# Antibody Fv variants against a DUF4156 domain-containing protein

The target is a DUF4156 domain-containing protein from Phycisphaerae.

Target sequence: MRSFLAACTLAALSSCANPFLENYSGTRFPATEQAVILMEAPQDQSPIGRSAFIATQVLGDDEAIAAAQEVGANAVVWSKSYLNSTTDLTTRVQPVTSNTTTTIVGDVNAQVTTTQTDYQYIPETRTNHWWEYKAAFYRMPK

Starting Fv, numbered sequentially along each chain: VH: QVQLVQSGAEVKKPGSSVKVSCKASGGSFSNYSIHWVRQAPGQGLEWIGRIIPIIGATNYNQKFKGRATITADKSTSTAYMELSSLRSEDTAVYYCARLDFEDPRALDYWGQGTLVTVSS VL: QIQLTQSPSSLSASVGDRVTITCSASSSVGDIYWYQQKPGKAPKAWIYYTDKLASGVPSRFSGSGSGTDYTLTISSLQPEDFATYYCQQEYFFILTFGGGTKVEIK

Backbone model:
């Protein structure tokens, strides 16, 4: 179960769809109130857990910090690396509205406008950019 | 349990090419990469390259750039490595190995190896 | 591309000896993985994330290190430990292996 199925609950609006948290492997501790981004892995200290995954989502420090806080870490080092792109063919539905205005004979100020809405199906391509994300989570001494 | 089964040994002439297959069974298809590693007789391990089958992403050791081509067929769970312009120093056992993106992110399952002998 | 240099290339030791194998990277790496290989067999993952033993690996094995310098230690060598050990790292999707260290019976 590596999908986002549980990440998108109404009760967790600020953490909805956080792949760092959903792909976390390691020890969990009581949530922390603060976590910081490290520029490099600390020496002489093992992480409490890690997260690694590929995704098309653009993620940043905020998602890494939120995941760290939730798992009980106070520090996280993370990175992303571009993999490739893939192309999907999809169809967009677009309403097309036409109007016909008819002047009623015998009444110079009377006009009737008929509105008709049709739908057209437009093929389009979607390019997905894939990234590999990695994170290591720490409980640093205070 | 995950198994990687490779194609059989091959004898090739210099200048030709070889295509080795690696069929994966068991485990999740969608969350791993397949790596190719070779070992010449009496020598160490040498990484050739890898593919992420679900998205087709590949990366190669610079040493093999232009000679190695790694592909995958998702419908059969099979990866392929083709090495062209073979030379006698390409004689080696060629392994495929799986790296799961989940913890531990190691080459945790290896095929049995395919001996490729290049001789005139 | 990062190069890994293992030392020694081979060693001869007796059952019960403490054995230390080193792996030096040409530039700083995040983690080192170790593999054990016996003749005629595919390598096996042995230590991952520098210091985490793979399932089934005896506790006499340990790993340590950071930055550019890493070690694998066998606290008391056993007959089944005679093998070749390889370190490995990954940087921007490129894997490299060390040259291997062959541990032989004295």
């Amino acid at each position: 179960m590596r999908s986002f199925l549980a990440a998108c609950t109404l009760a967790a609006l600020s953490s909805c769809a956080n792949p760092f948290l959903e792909n976390y492997s390691g020890t969990r501790f009581p949530a922390t109130e603060q976590a910081v981004i490290l520029m490099e892995a600390p020496q002489d200290q093992s992480p409490i857990g890690r997260s690694a995954f590929i995704a098309t989502q653009v993620l940043g420090d905020d998602e890494a910090i939120a995941a760290a806080q939730e798992v009980g870490a106070n520090a996280v080092v993370w990175s992303k690396s571009y993999l490739n792109s893939t192309t999907d063919l999809t169809t967009r539905v677009q309403p097309v509205t036409s109007n016909t205005t008819t002047t009623i004979v015998g009444d110079v100020n009377a006009q009737v406008t008929t509105t008709q809405t049709d739908y057209q199906y437009i093929p389009e391509t979607r390019t997905n950019h894939w990234w590999e994300y990695k994170a290591a989570f720490y409980r640093m001494p205070k | 349990q995950v198994q990687l089964v490779q194609s059989g040994a091959e004898v090739k002439k210099p200048g030709s090419s070889v295509k080795v297959s690696c069929k994966a069974s068991g485990g999740s298809f969608s969350n791993y990469s397949i790596h190719w590693v070779r070992q010449a007789p009496g020598q160490g391990l040498e990484w050739i390259g890898r593919i992420i089958p679900i998205i087709g992403a590949t990366n190669y050791n610079q040493k093999f750039k232009g000679r190695a081509t790694i592909t995958a067929d998702k419908s059969t769970s099979t990866a392929y490595m083709e090495l062209s312009s073979l030379r006698s120093e390409d004689t080696a056992v060629y392994y495929c190995a799986r790296l799961d993106f989940e913890d531990p992110r190691a080459l945790d399952y290896w095929g049995q190896g395919t001996l490729v002998t290049v001789s005139s | 591309q990062i190069q890994l240099t293992q030392s020694p290339s081979s060693l001869s030791a007796s059952v019960g000896d403490r054995v230390t194998i080193t792996c030096s990277a040409s530039s700083s790496v995040g983690d080192i993985y170790w593999y054990q290989q016996k003749p005629g067999k595919a390598p096996k993952a042995w230590i991952y994330y520098t210091d985490k033993l793979a399932s089934g690996v005896p506790s006499r094995f340990s790993g340590s290190g950071s930055g550019t310098d890493y070690t694998l230690t066998i606290s008391s060598l056993q007959p089944e430990d005679f093998a070749t050990y390889y370190c490995q790292q990954e940087y921007f999707f490129i894997l490299t292996f060390g040259g291997g260290t062959k541990v032989e019976i004295k």

All structures and binding effects here are model predictions, and experiments might show something different.

## VH Asn31Tyr

VH Asn31, in CDR-H1, has no steady target contact and is replaced by tyrosine. Relative to the parent, meaning the best design so far, the change is predicted to destabilize binding. The variant cannot be placed reliably on the target, so contacts offer no explanation. Asn31 stays.

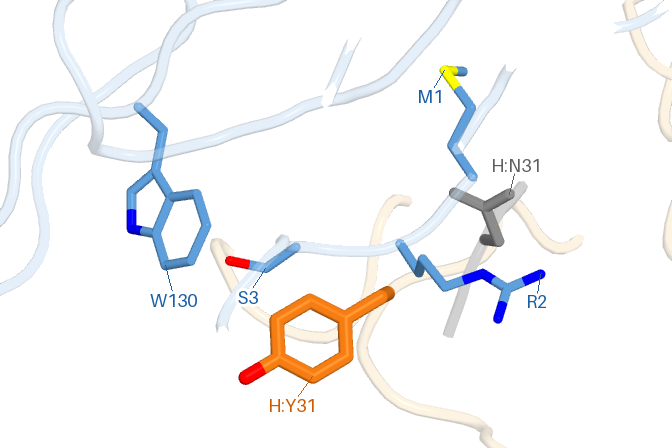
VH Asn31Tyr, with the old side chain in gray, the new one in orange, and target Met1, Arg2, Ser3 and Trp130 in blue. In every panel, a dashed line is a polar contact in that particular model; the text follows the consensus of the predictions, so the two can differ.

## VL Gly30Trp

Tryptophan replaces VL Gly30, a CDR-L1 residue without a consistent target contact. This binder is predicted to bind more strongly than the parent and takes its place. Trp30 packs against target Val77, Trp78, Lys134, Ala135 and Ala136, probably burying surface that glycine leaves exposed. The pose also shifts, and VH Arg105 loses both a salt bridge to target Glu132 and a like-charge approach to target Lys134.

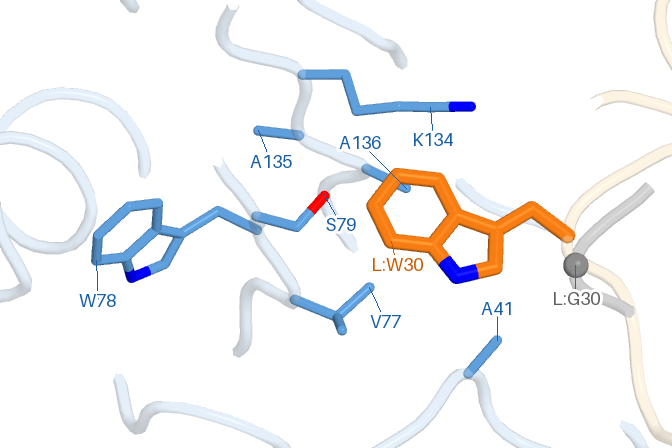
VL Gly30Trp with target Val77, Trp78, Lys134, Ala135 and Ala136.

## VL Glu90Ala

VL Glu90, in CDR-L3, forms a salt bridge with target Lys134 and is shortened to alanine. The modelled interaction keeps about the strength of the parent. Ala90 only grazes the lysine, while VL Phe92 gains contacts with target Lys80, Ser81 and Glu132. Either the glutamate contributes little overall or the new packing offsets its loss. The mutation is not kept.

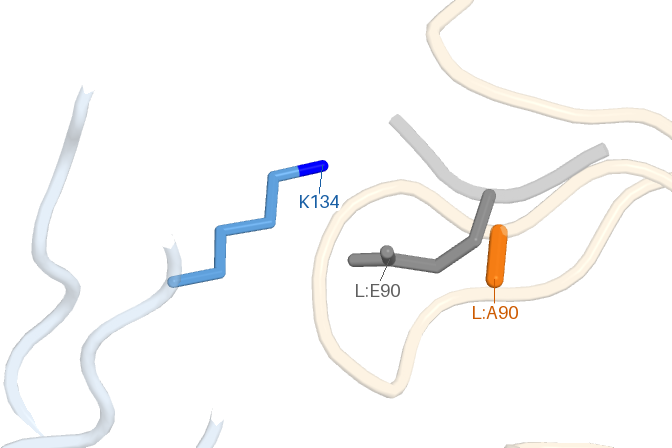
VL Glu90Ala with target Lys134.

## VH Ile52Asn

VH Ile52, in CDR-H2, rests against target Ile54 and Leu83 and is changed to asparagine. The computed verdict is strongly destabilizing for binding, and the parent stands. No dependable pose emerges, but a polar amide is plausibly a poor partner for two aliphatic side chains.

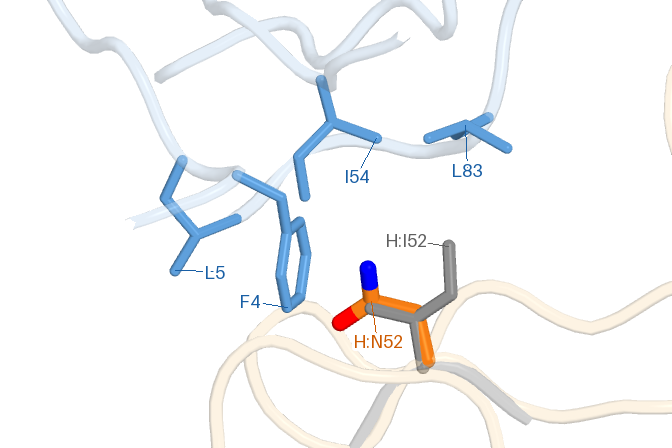
VH Ile52Asn, laid onto the parent's pose, with target Phe4, Leu5, Ile54 and Leu83.

## VH Glu102Tyr

Tyrosine replaces VH Glu102, which lies in CDR-H3 against target Arg2. This variant is expected to bind more strongly than the parent, and the mutation is carried forward with VL Gly30Trp. Tyr102 packs against target Phe53, and VH Pro104 now meets target Ala52. The aromatic packing appears to outweigh the loss of hydrogen bonds from VH Asp103 and Arg105.

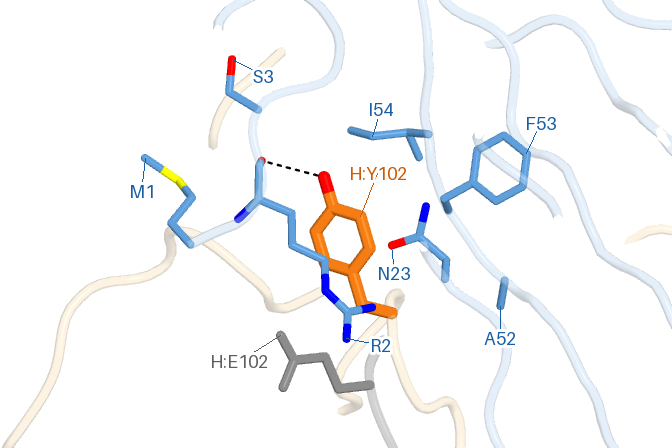
VH Glu102Tyr with target Arg2, Asn23, Ala52, Phe53 and Ile54.

## VL Tyr49Thr

VL Tyr49, in CDR-L2, lies against target Arg50 and is changed to threonine. The predicted interaction loses strength against the parent, so Tyr49 stays. Thr49 still touches the arginine, but probably offers less surface than an aromatic ring. Elsewhere, VH Arg105 replaces VH Arg50 as the salt-bridge partner of target Glu132, and VH Ile52 leaves target Ile54.

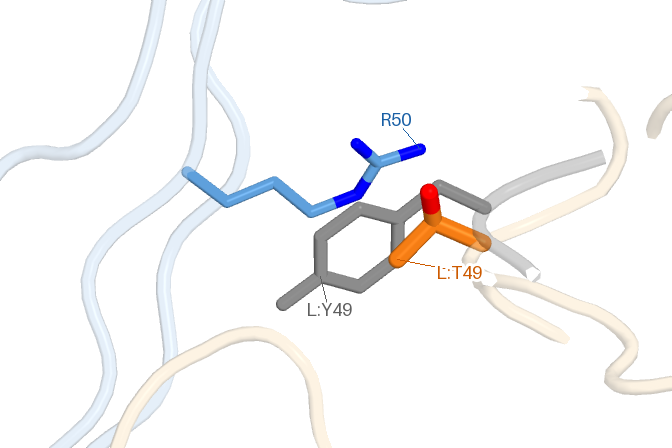
VL Tyr49Thr with target Arg50.

## VH Tyr102Trp

VH Tyr102, which contacts target Phe53, is enlarged to tryptophan. The change is predicted to be strongly destabilizing for binding and is dropped. Trp102 leaves Phe53 for target Phe4, and its backbone hydrogen-bonds to target Arg2. The larger indole may not fit where the tyrosine ring sits.

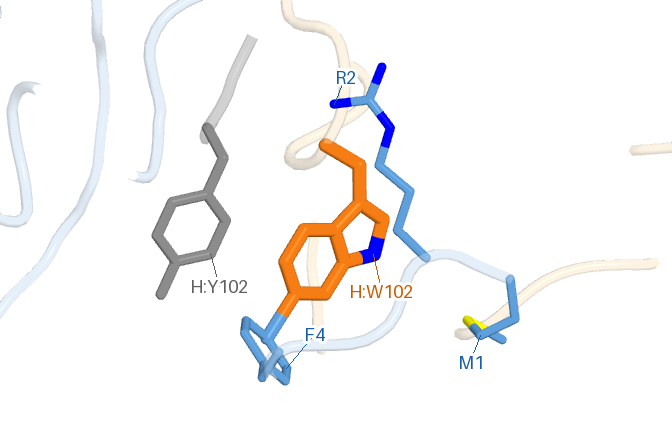
VH Tyr102Trp, with the parent laid onto the new pose, beside target Met1, Arg2 and Phe4.

## VH Ile55Ser

Serine replaces VH Ile55, a CDR-H2 residue that packs against target Leu83 and Trp130 and hydrogen-bonds through its backbone to target Asn84. This binder is predicted to bind far more weakly than the parent. Ser55 makes only marginal contact with Leu83 and Asn84, and VH Ala57 also loses Asn84. The isoleucine, which is retained, probably both covers a hydrophobic patch and positions the loop.

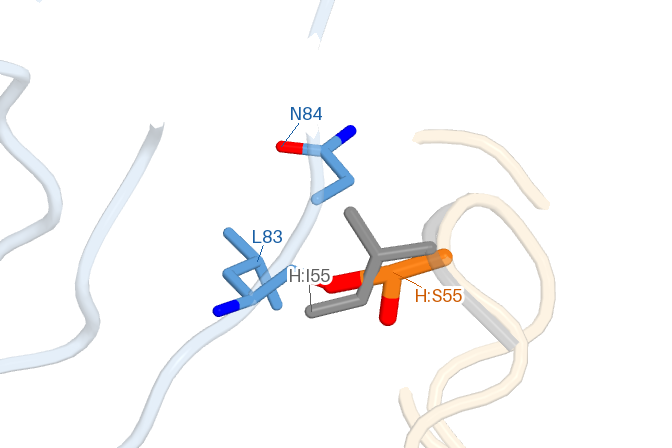
VH Ile55Ser, with the parent laid onto the new pose, beside target Leu83 and Asn84.

## VL Tyr49Leu

VL Tyr49, still against target Arg50, is changed to leucine. The modelled interaction is weaker than the parent's, and tyrosine remains. Leu49 keeps the arginine contact, but VH Arg50, Ile52 and Pro104 lose contacts, as they do with threonine. Hydrophobic bulk alone seems insufficient, perhaps because the target's flat, cationic guanidinium group prefers an aromatic face.

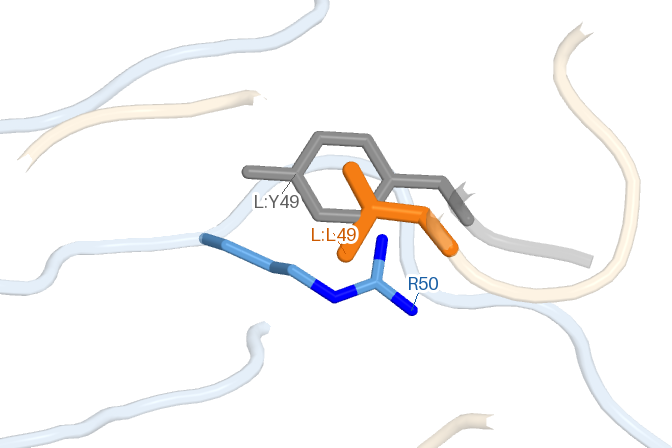
VL Tyr49Leu with target Arg50.

## VH Tyr102Gln

Glutamine replaces VH Tyr102, the partner of target Phe53. The computed verdict is destabilizing for binding, and the parent is unchanged. Gln102 hydrogen-bonds to target Asn23, which apparently does not repay the lost ring packing. Together with glutamate and tryptophan, this suggests that the site suits an aromatic side chain of moderate size.

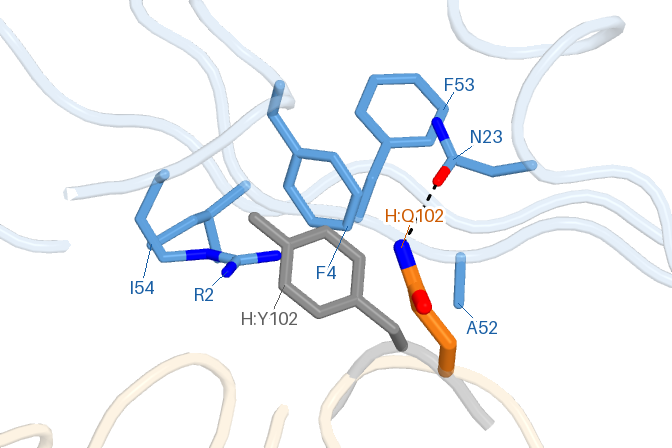
VH Tyr102Gln with target Asn23, Ala52, Phe53 and Ile54.

## VL Phe92Tyr

VL Phe92, in CDR-L3, touches target Ser79 and gains a hydroxyl as tyrosine. The predicted interaction stays about as strong as the parent's. Tyr92 contacts target Ser81 instead, and VL Phe93 gains target Tyr82 and Leu83, while VH Arg50 loses its salt bridge to target Glu132. Gains and losses may roughly cancel. Phe92 is retained.

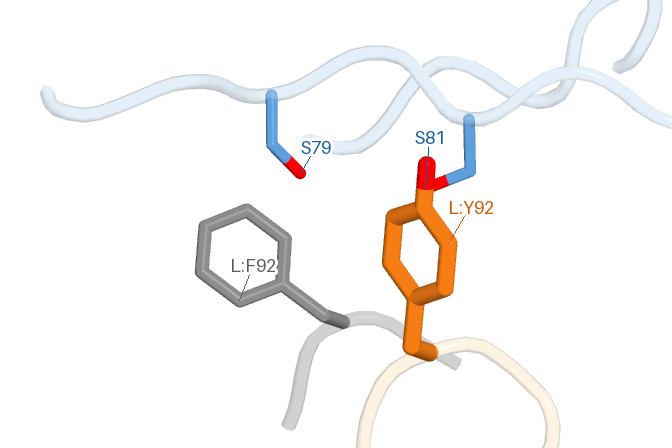
VL Phe92Tyr with target Ser79 and Ser81.

## VH Ile52Asn in the VH Tyr102 background

Asparagine again replaces VH Ile52, which still contacts target Ile54 and Leu83 in the current parent. This binder is expected to bind far more weakly than the parent and is set aside. Its pose is again uncertain. The repeated result suggests that VH Tyr102 cannot compensate for losing this hydrophobic side chain.

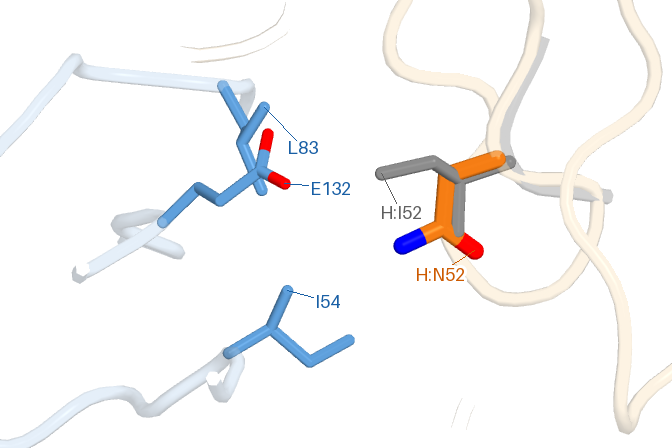
VH Ile52Asn, laid onto the parent's pose, with target Ile54, Leu83 and Glu132.

## VL Glu90Asp

VL Glu90, which packs against target Lys134 and forms a salt bridge with it, is changed to aspartate. The modelled interaction gains strength over the parent, and this variant becomes the new parent. Asp90 keeps the salt bridge and adds a hydrogen bond from its own backbone to Lys134. The backbones of VL framework residues Gly65 and Thr68 also gain hydrogen bonds to target Ser46 and Gln43, respectively. Since alanine is about neutral here, the benefit probably reflects a better fit of the shorter acid more than charge alone.

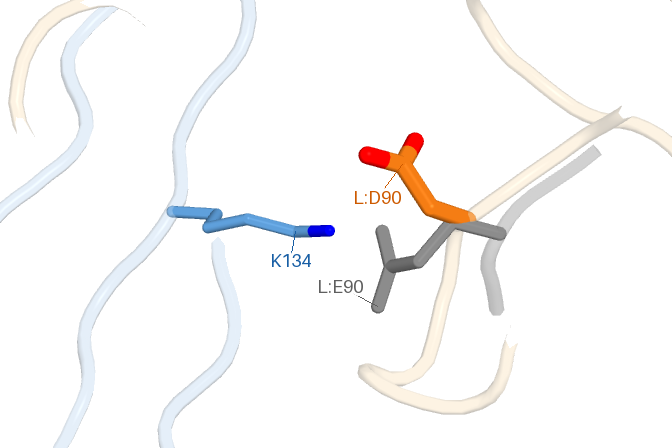
VL Glu90Asp with target Lys134.

## VH Ala57Met

VH Ala57, in CDR-H2, sits against target Leu83 and Asn84 and is extended to methionine. The change is predicted to destabilize binding severely, so alanine stays. The variant has no trustworthy pose to interpret, although a long side chain may crowd this close contact.

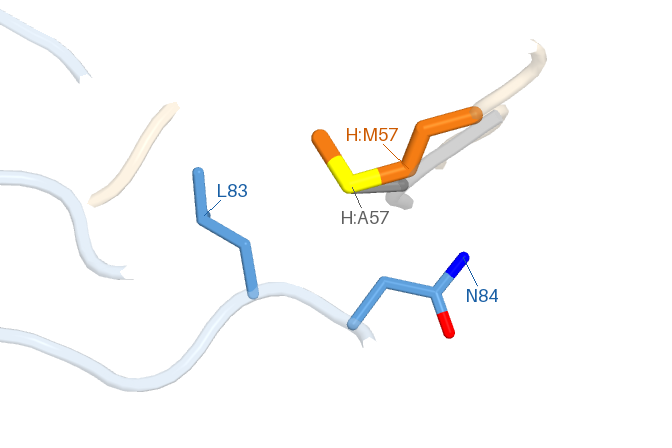
VH Ala57Met with target Leu83 and Asn84.

## VL Asp31Tyr

Tyrosine replaces VL Asp31, the CDR-L1 residue that forms a salt bridge with target Arg50. This binder is predicted to bind far more weakly than the parent and is not kept. Tyr31 packs against target Pro47 and Arg50, but the salt bridge disappears, as do hydrogen bonds from VL Ser28 and Thr68. Ring packing seems unable to replace charge pairing here.

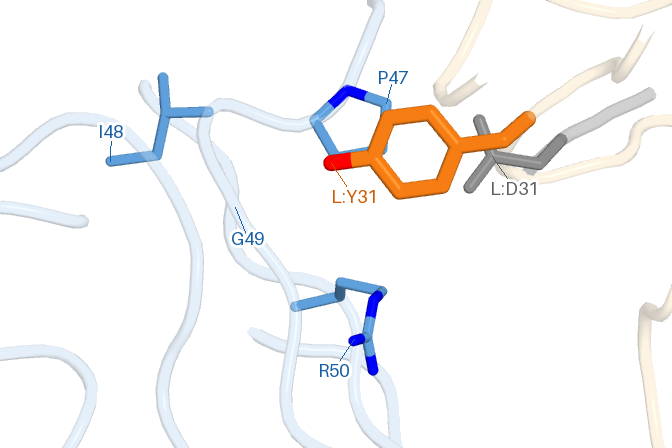
VL Asp31Tyr with target Pro47, Ile48, Gly49 and Arg50.

## VH Glu102Tyr + VL Gly30Trp + VL Glu90Asp

The best design overall combines these mutations. It is predicted to bind far more strongly than the starting Fv, and its interface is modelled with confidence.

Final Fv: VH: QVQLVQSGAEVKKPGSSVKVSCKASGGSFSNYSIHWVRQAPGQGLEWIGRIIPIIGATNYNQKFKGRATITADKSTSTAYMELSSLRSEDTAVYYCARLDFYDPRALDYWGQGTLVTVSS VL: QIQLTQSPSSLSASVGDRVTITCSASSSVWDIYWYQQKPGKAPKAWIYYTDKLASGVPSRFSGSGSGTDYTLTISSLQPEDFATYYCQQDYFFILTFGGGTKVEIK

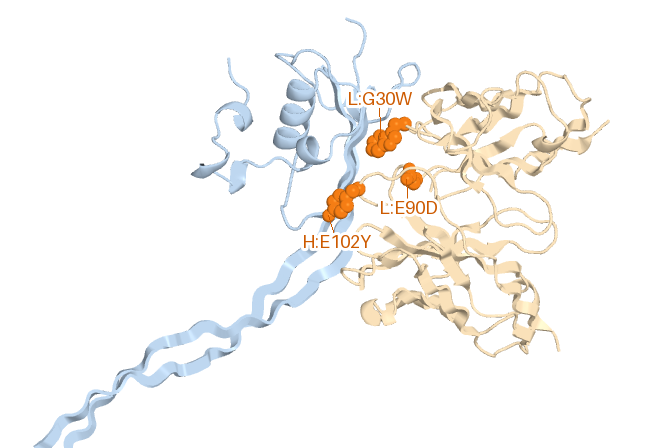
The whole final complex, with the target in pale blue, the binder in pale orange and the side chains that differ from the start as orange spheres.

## What the target wants from a binder

In VH, the predictions favor hydrophobic side chains at 52 and 55, covering target Ile54, Leu83 and Trp130, with a small residue at 57. Tyrosine, which meets target Phe53, is the preferred residue of those tried at VH 102.

In VL, they favor tryptophan at 30, against target Val77 and Lys134 through Ala136, and aspartate at 90, paired with target Lys134. Target Arg50 is best served by an acid at VL 31 together with an aromatic ring at VL 49. VL 92 accepts phenylalanine or tyrosine.

The predictions argue most strongly against small polar residues at VH 52 or 55, extra bulk at VH 57 or 102, and trading the acid at VL 31 for a ring. They also disfavor non-aromatic replacements at VL 49 or VH 102, and tyrosine at VH 31.